# Substitutions in a minibinder against a phosphoesterase

The target was a phosphoesterase with this sequence: MKIGIISDTHDHMDNIRKALAVFKKHNVKKIIHAGDFVSPFTWRVFKEFEGEIYGVFGNNDGDRVLLKKMYGERIQPQIREFEIESKKFALMHEPQMLEALTLSGKFDIIVYGHMHEIDIRKLNNTLIINPGEACGWLYGKATAVILDLESLKPEVVSL

The binder started from this sequence: QLTADQEVKLAAGTVKNYFELMSKEPEGSEDYAEYAYYMRENLARTLRRPLFAQNPDVRARLYYRARADAIASGNPQALRDVLEVFRRN

In silico complex, binder last:
Amino acid sequence: MKIGIISDTHDHMDNIRKALAVFKKHNVKKIIHAGDFVSPFTWRVFKEFEGEIYGVFGNNDGDRVLLKKMYGERIQPQIREFEIESKKFALMHEPQMLEALTLSGKFDIIVYGHMHEIDIRKLNNTLIINPGEACGWLYGKATAVILDLESLKPEVVSL
Amino acid sequence: QLTADQEVKLAAGTVKNYFELMSKEPEGSEDYAEYAYYMRENLARTLRRPLFAQNPDVRARLYYRARADAIASGNPQALRDVLEVFRRN
């Protein structure tokens, strides 16, 4: 099973559409969004995704009441824990708890955002993923990640 | 943690994105009004963050970038909106 991982979309509607098209091409049915959607207006694009969305609020997600209304249970406060295909995930936006959660040994995969930089590392038995920025405005490279849950092999995709 | 310069770049990029979204819609349309509303609201929230609220030099850098992008958009209402948000916040 392949899943999509995206973060820091910051209302970049065209790049959200590009990411969803790549995910559809890879038969992705579950995506993880590590925060900073920003406006509830992004739902008009994300609602076209035929699958599950696992999201958390980021530091720039200011209209949380309306975001929650549009996205429902798809967006939750950080830190969010869930399982996909018997893999245990921790999802956060800001990485303040990244080291502690890695050292806990409780998670197979930890996903975070906020820094806008790609970070793919395996530390002990935990795979750490920051998919970079989907908006592309800080570093000029808009990215998302496709993760194969059987091999735990990530693929960085340019948008 | 992001630097002040990075936070300014991100905020300015977000505002410029809304000018582009607005340009794709007829003035007076519902979508235009929603994009303009979210541009104003996101910029206002940004200005109230401690980084911008407590550092006049960082605030000024965002002001001049947002103003320049609004002028470049060719939309006089976008410029008026940016100026009003800065005046009120």
């Amino acid at each position: 099973m392949k899943i999509g991982i995206i973060s820091d979309t910051h209302d970049h509607m065209d790049n959200i559409r590009k990411a969803l098209a790549v995910f559809k091409k890879h038969n992705v049915k579950k995506i993880i969004h590590a925060g900073d959607f920003v406006s509830p207006f992004t739902w008009r694009v994300f609602k076209e995704f035929e699958g599950e969305i696992y999201g958390v609020f980021g530091n720039n997600d200011g209209d949380r009441v309306l975001l929650k209304k549009m996205y429902g249970e798809r967006i939750q406060p950080q830190i969010r824990e869930f399982e996909i295909e018997s893999k245990k995930f921790a999802l956060m936006h800001e990485p303040q708890m990244l080291e502690a959660l890695t050292l806990s040994g409780k998670f197979d995969i930890i996903v975070y955002g906020h820094m806008h930089e790609i970070d793919i590392r395996k530390l002990n038995n935990t795979l750490i993923i920051n998919p970079g920025e989907a908006c592309g405005w800080l570093y000029g490279k808009a990215t998302a990640v496709i993760l194969d849950l059987e091999s735990l092999k990530p693929e960085v995709v340019s948008l | 943690q992001l630097t002040a310069d990075q936070e300014v770049k991100l905020a300015a990029g977000t505002v410029k994105n809304y000018f582009e979204l607005m340009s794709k819609e007829p003035e007076g349309s519902e979508d235009y009004a929603e994009y303009a509303y979210y541009m104003r609201e996101n910029l206002a929230r940004t200005l109230r963050r401690p980084l911008f609220a407590q550092n006049p030099d960082v605030r000024a850098r965002l002001y001049y970038r947002a103003r320049a992008d609004a002028i470049a958009s060719g939309n006089p209402q976008a410029l008026r909106d940016v100026l009003e948000v800065f005046r009120r916040n």

All structures here were computed, and every statement about binding is a prediction drawn from them, with nothing measured.

Round 1. Changing Asp31 to Glu, in the binder's second helix, was predicted to be neutral. Asp31 had formed a salt bridge with target Arg44, whereas the longer Glu only grazed it, and binder Asn42 lost a hydrogen bond to target Asp11. Neither contact appeared essential. The starting design remained the template, the best design so far on which each new variant was built.

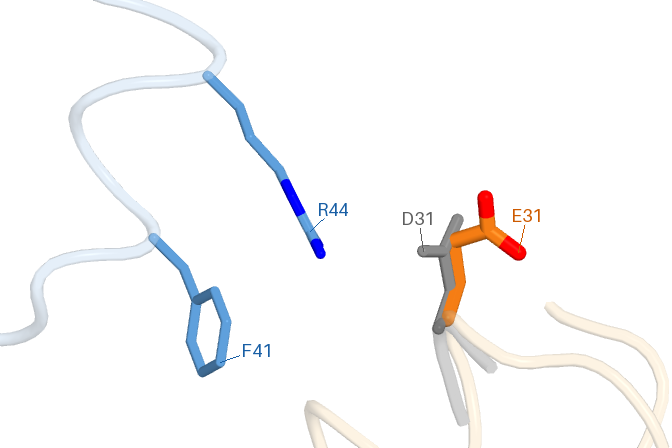
Binder Asp31 to Glu near target Phe41 and Arg44, with the old side chain in gray, the new one in orange and the target's residues in blue. Dashes in these pictures mark polar contacts in a single prediction; the discussion ignores those that don't recur across predictions.

Round 2. Gln6 to Tyr, in the binder's first helix, was predicted to weaken binding greatly. Gln6 had rested against target Leu138 and hydrogen-bonded to target Tyr139. The variant could not be placed reliably on the target, so there were no new contacts to interpret, though the bulky ring may have fitted poorly. Gln6 was kept.

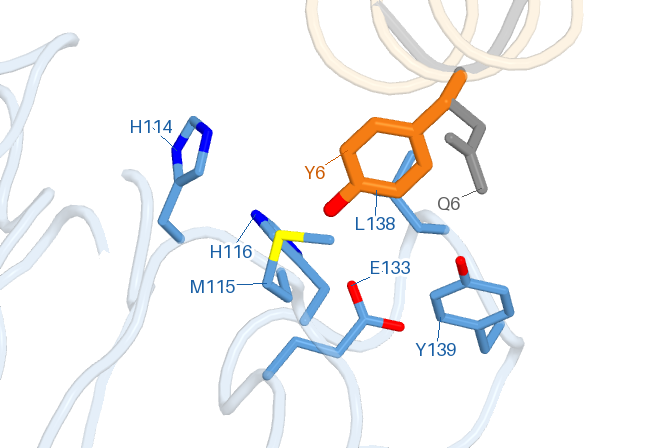
Binder Gln6 to Tyr, overlaid on the earlier design's pose, near target Met115, His116, Leu138 and Tyr139.

Round 3. At the same position, Gln6 to Ile was predicted to be deleterious. Ile still lay against target Leu138, but its hydrocarbon side chain could not hydrogen-bond to target Tyr139. Binder Leu2 also came off Leu138, and binder Asn42 lost its bond to target Asp11. Nonpolar contact alone seemed insufficient here, and the template was unchanged.

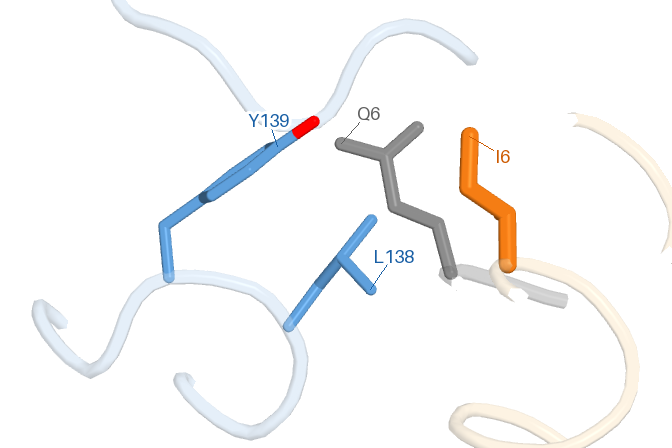
Binder Gln6 to Ile beside target Leu138 and Tyr139.

Round 4. Leu21 to His, in the first helix, was predicted to strengthen binding. Leu had packed against target Met13, while His only brushed Met13 and its neighbor Asp14. Binder Tyr18 gained contact with target Phe41, and binder Asn17 lost a hydrogen bond to the backbone of target Asp11. These mixed changes did not clearly explain the gain. The His21 variant became the template.

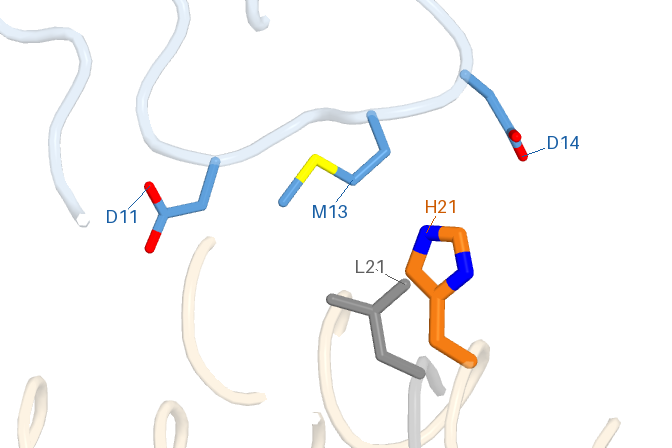
Binder Leu21 to His with target Asp11, Met13 and Asp14.

Round 5. Gln6 to Phe, paired with Arg45 to Lys in the second helix, was predicted to be strongly deleterious. Phe6 kept contact with target Leu138 but lost the hydrogen bond to Tyr139. Lys45 preserved a salt bridge to target Asp63 without Arg's packing against Gly62 and Asp63. Binder Leu2 and Thr14 also lost contacts. The blame could not be divided, although the missing Tyr139 bond echoed round 3. Both substitutions were dropped.

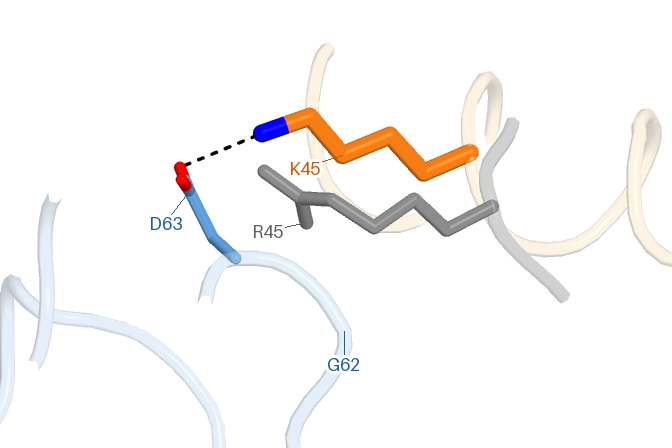
Binder Arg45 to Lys beside target Gly62 and Asp63.

Round 6. Together, Glu7 to His in the first helix and Arg45 to Asp were predicted to leave binding about the same. Position 7 stayed peripheral, skimming target Asn60 before and Asn59 after. Asp45 gave up Arg's packing and its salt bridge to target Asp63, while binder Arg49 settled against target Asn60. Either that bridge mattered little or the other changes made up for it. The template stayed as it was.

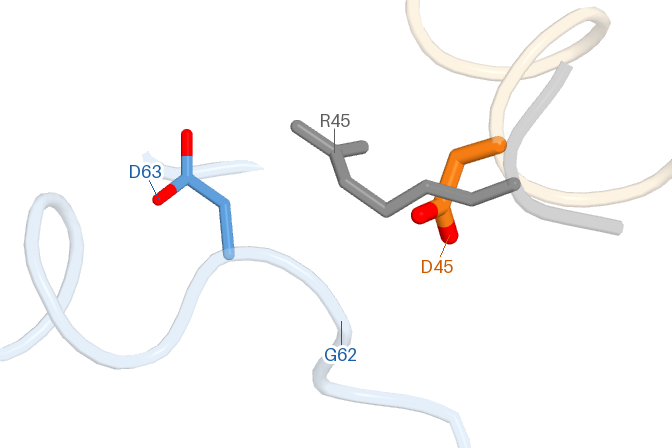
Binder Arg45 to Asp beside target Gly62 and Asp63.

Round 7. Gly13 to Ala, in the first helix, was predicted to be neutral. The added methyl group lay against target Trp137, which Gly had hardly reached, and binder Asn17 regained its bond to the backbone of target Asp11. There was evidently room for a small side chain but little reward for it, and Ala13 was not carried forward.

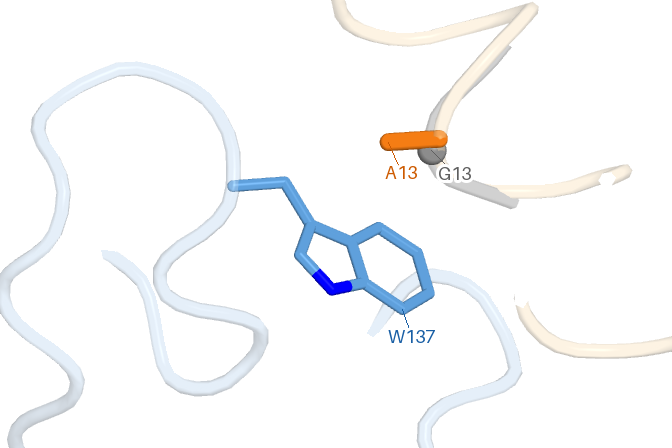
Binder Gly13 to Ala next to target Trp137.

Round 8. In the second helix, Tyr35 to Phe was predicted to weaken binding. Tyr35 had leaned on target Phe41, but without its hydroxyl the ring made no consistent contact with the target. Binder Tyr18 also traded target Phe41 for Met13. The hydroxyl may have helped hold the ring in position. The template kept Tyr35.

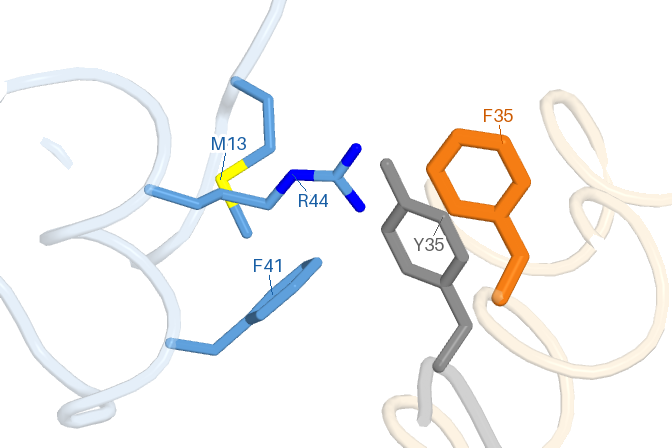
Binder Tyr35 to Phe with target Met13, Phe41 and Arg44.

Round 9. Leu10 to Tyr, in the first helix, was predicted to weaken binding severely. The binder's Leu10 had nestled among the target's His10, His116 and Leu138. With Tyr, no dependable bound arrangement emerged. One plausible reading was that a long, rigid ring with a polar tip could not fit a site suited to Leu. The substitution was discarded.

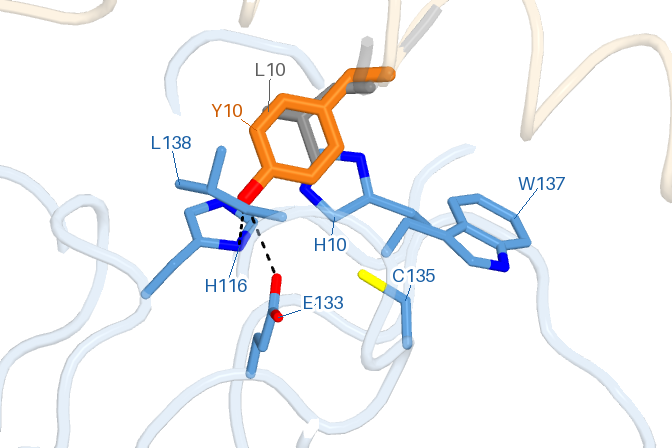
Binder Leu10 to Tyr among target His10, His116, Trp137 and Leu138.

Round 10. Leu10 to Ala was predicted to be highly deleterious. Where Leu had packed firmly, Ala made only glancing contact with target His10, Trp137 and Leu138, and binder Thr14 came away from Trp137. A lone methyl group probably left the site underfilled, burying too little nonpolar surface. Leu10 stayed.

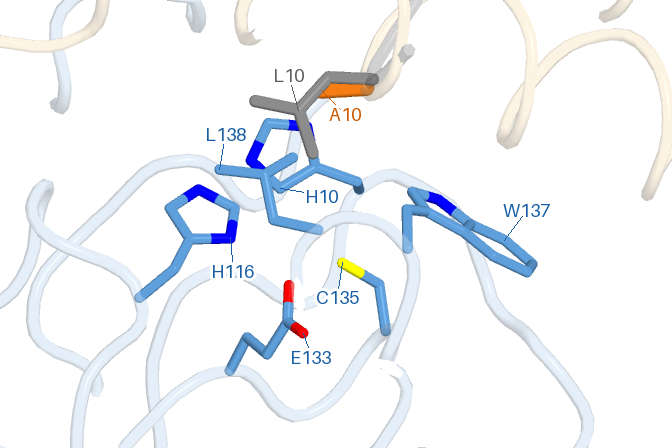
Binder Leu10 to Ala among target His10, His116, Trp137 and Leu138.

Round 11. Two first-helix substitutions, Tyr18 to Asp and His21 to Gln, were together predicted to be neutral. Tyr18 had hydrogen-bonded to target Asp11 and touched Phe41, whereas Asp18 put a negative charge close to that of Asp11. Meanwhile Gln21 packed against target Met13, and binder Asn17, Tyr35 and Tyr38 gained contacts with target Asp11, Arg44 and Pro40, respectively. These gains may have offset the likely repulsion. Neither substitution was kept.

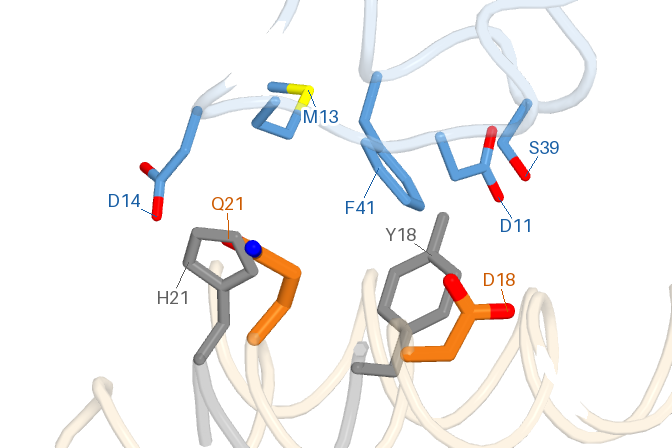
Binder Tyr18 to Asp and His21 to Gln with target Asp11, Met13, Asp14 and Phe41.

Round 12. Leu10 to Ser was predicted to weaken binding sharply. The small, polar side chain only skirted target His10, His116, Trp137 and Leu138, and a restored bond from binder Asn17 to the target's Asp11 backbone did not compensate. Taken with Tyr and Ala, this suggested that the site needed a medium-sized hydrophobic residue. The template retained Leu10.

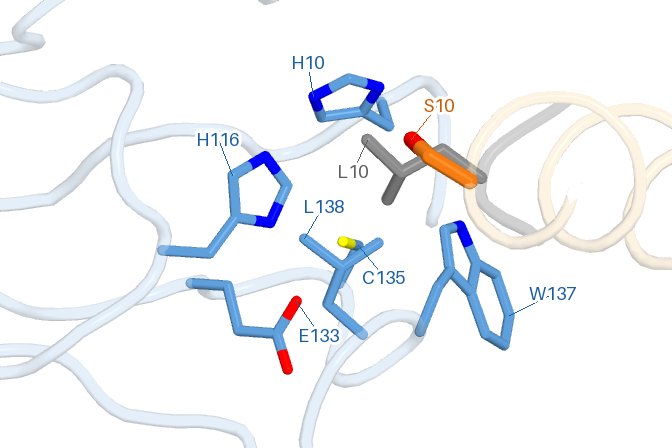
Binder Leu10 to Ser among target His10, His116, Trp137 and Leu138.

Round 13. Tyr35 to Ser was predicted to be deleterious. Contact with target Phe41 disappeared and Ser found no lasting partner, although binder Asn17 again bonded to the target's Asp11 backbone. Since neither Phe's ring nor Ser's hydroxyl could stand in for Tyr, the position seemed to need both features together. Tyr35 remained.

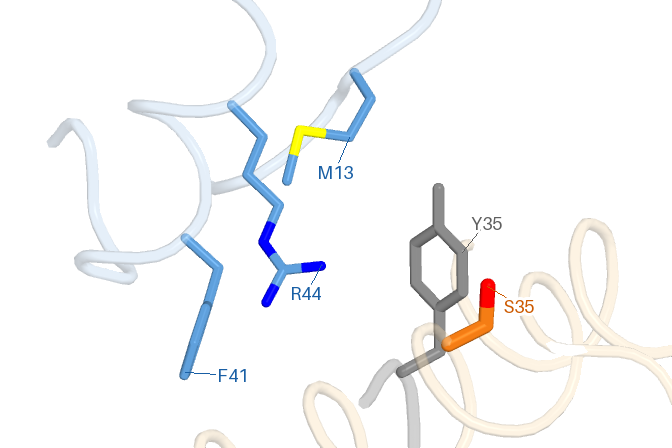
Binder Tyr35 to Ser with target Met13, Phe41 and Arg44.

Round 14. Thr14 to Gln, in the first helix, was predicted to be beneficial. Gln kept Thr's contact with target Trp137 and added a hydrogen bond to target His10, probably because its amide reached farther than Thr's hydroxyl. Binder Asn17 also bonded to the backbone of target Asp11, and binder His21 to the backbones of Asp11 and Met13, suggesting a better-seated helix. This variant became the template.

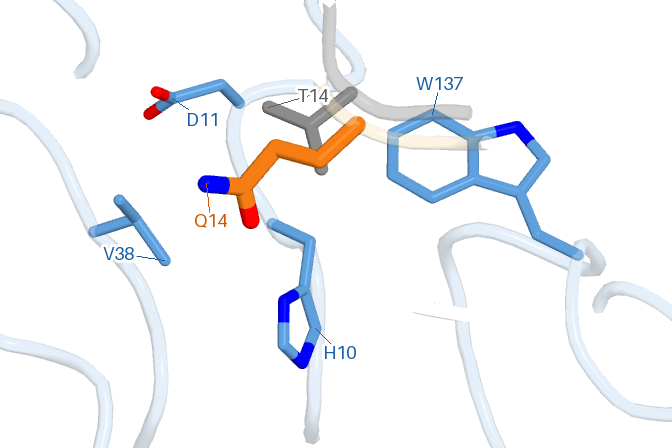
Binder Thr14 to Gln with target His10, Asp11, Val38 and Trp137.

Round 15. Lys24 to Arg, toward the end of the first helix, was predicted to make little difference to binding. Both positively charged side chains formed a salt bridge with target Asp14, which may explain the tie. Binder His21 lost its bonds to the target backbone and binder Tyr35 lost one to target Arg44, at no apparent net cost. The template was left alone.

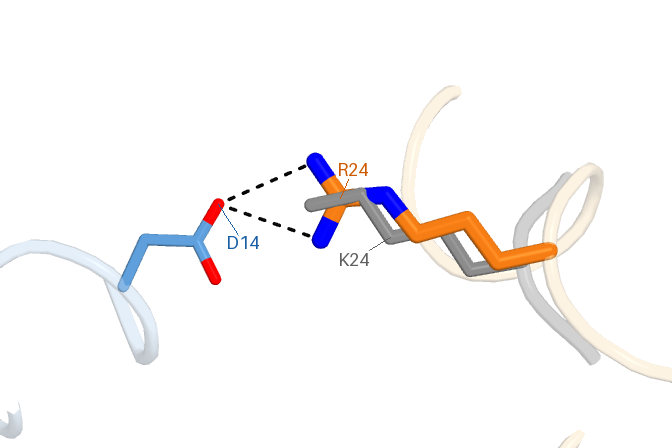
Binder Lys24 to Arg next to target Asp14.

Round 16. Lys9 to Trp, in the first helix, was predicted to weaken binding. Lys had lain along target Leu138 and hydrogen-bonded to its backbone, while Trp made only faint contact with target Trp137 and Leu138. Despite these hydrophobic neighbors, a flexible chain ending in a hydrogen bond donor appeared to suit the spot better than a broad ring. Lys9 was kept.

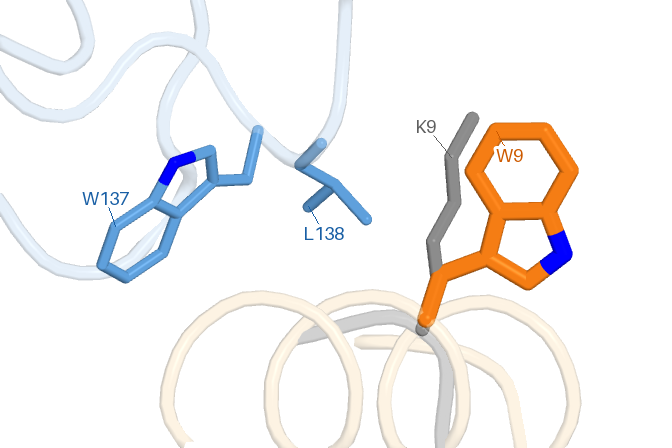
Binder Lys9 to Trp beside target Trp137 and Leu138.

Round 17. In the second helix, Tyr38 to Phe was predicted to be deleterious. The ring still covered target Ser39, Pro40 and Phe41, but it no longer touched or hydrogen-bonded to target Asp63. Binder His21 and Tyr35 lost hydrogen bonds too. Because those same secondary losses had been tolerated in round 15, the missing link to Asp63 was the likelier cause. Tyr38 stayed.

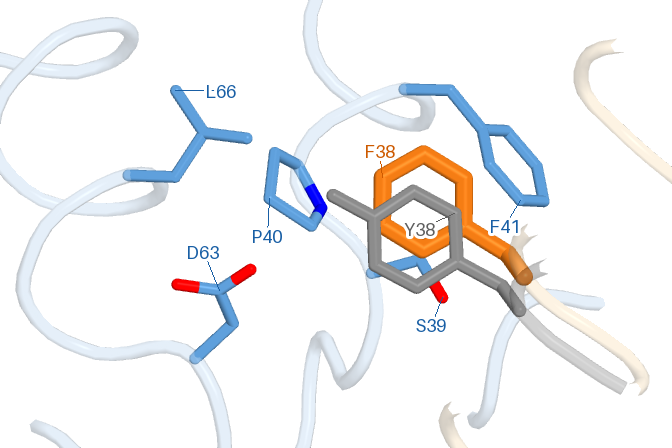
Binder Tyr38 to Phe with target Ser39, Pro40, Phe41 and Asp63.

Round 18. His21 to Leu, combined with Lys24 to Arg, was predicted to strengthen binding. Leu gave up His's hydrogen bonds to the target backbone but packed against target Phe41 as well as Met13, and Arg24 maintained the salt bridge to target Asp14. Arg24 alone had been neutral, which pointed to Leu21 as the source of the gain. Round 4 had favored His, so the preference apparently depended on neighbors such as binder Gln14 or Arg24. Both substitutions entered the template.

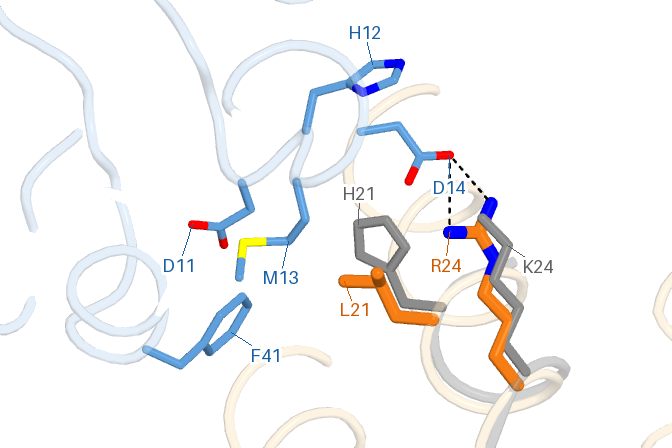
Binder His21 to Leu and Lys24 to Arg with target Asp11, Met13, Asp14 and Phe41.

The round 18 design was the best overall, and it was predicted to bind far more strongly than the start, with a confidently modeled interface. Its net changes were Thr14 to Gln and Lys24 to Arg, giving this sequence: QLTADQEVKLAAGQVKNYFELMSREPEGSEDYAEYAYYMRENLARTLRRPLFAQNPDVRARLYYRARADAIASGNPQALRDVLEVFRRN

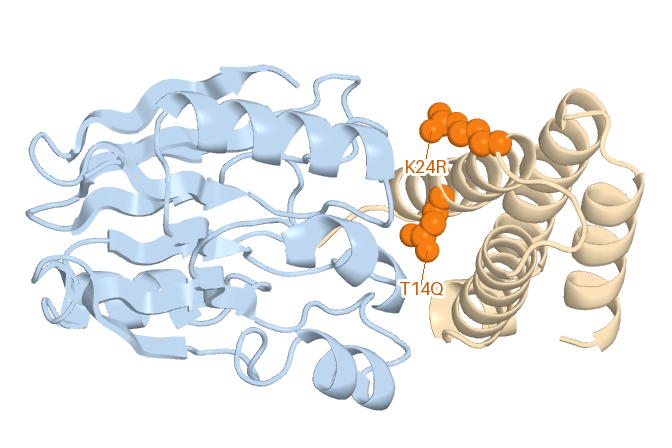
The whole final complex, with the target in pale blue, the binder in pale orange and the side chains that differ from the start, Gln14 and Arg24, as orange spheres.

On the binder's first helix, the predictions favored a snug hydrophobic anchor flanked by hydrogen bonds. Position 10 needed Leu against target His10 and His116. Position 6 did best with Gln, which bonded to target Tyr139, and position 9 with Lys, which reached the backbone of target Leu138. Gln at 14 linked target His10 and Trp137. With Gln14 and Arg24 present, Leu was preferred at 21, spanning target Met13 and Phe41, while either Lys or Arg at 24 could pair with target Asp14.

On the second helix, the predictions favored Tyr at both 35 and 38, with the rings against target Phe41 and hydrogen bonds to target Arg44 and Asp63, respectively. The salt bridges from binder positions 31 and 45 looked more negotiable, although 45 was only changed alongside other positions. The modeled results argued against small side chains or a bulky ring at 10, aromatic or purely nonpolar ones at 6, Trp at 9, and removing the hydroxyl from either Tyr35 or Tyr38.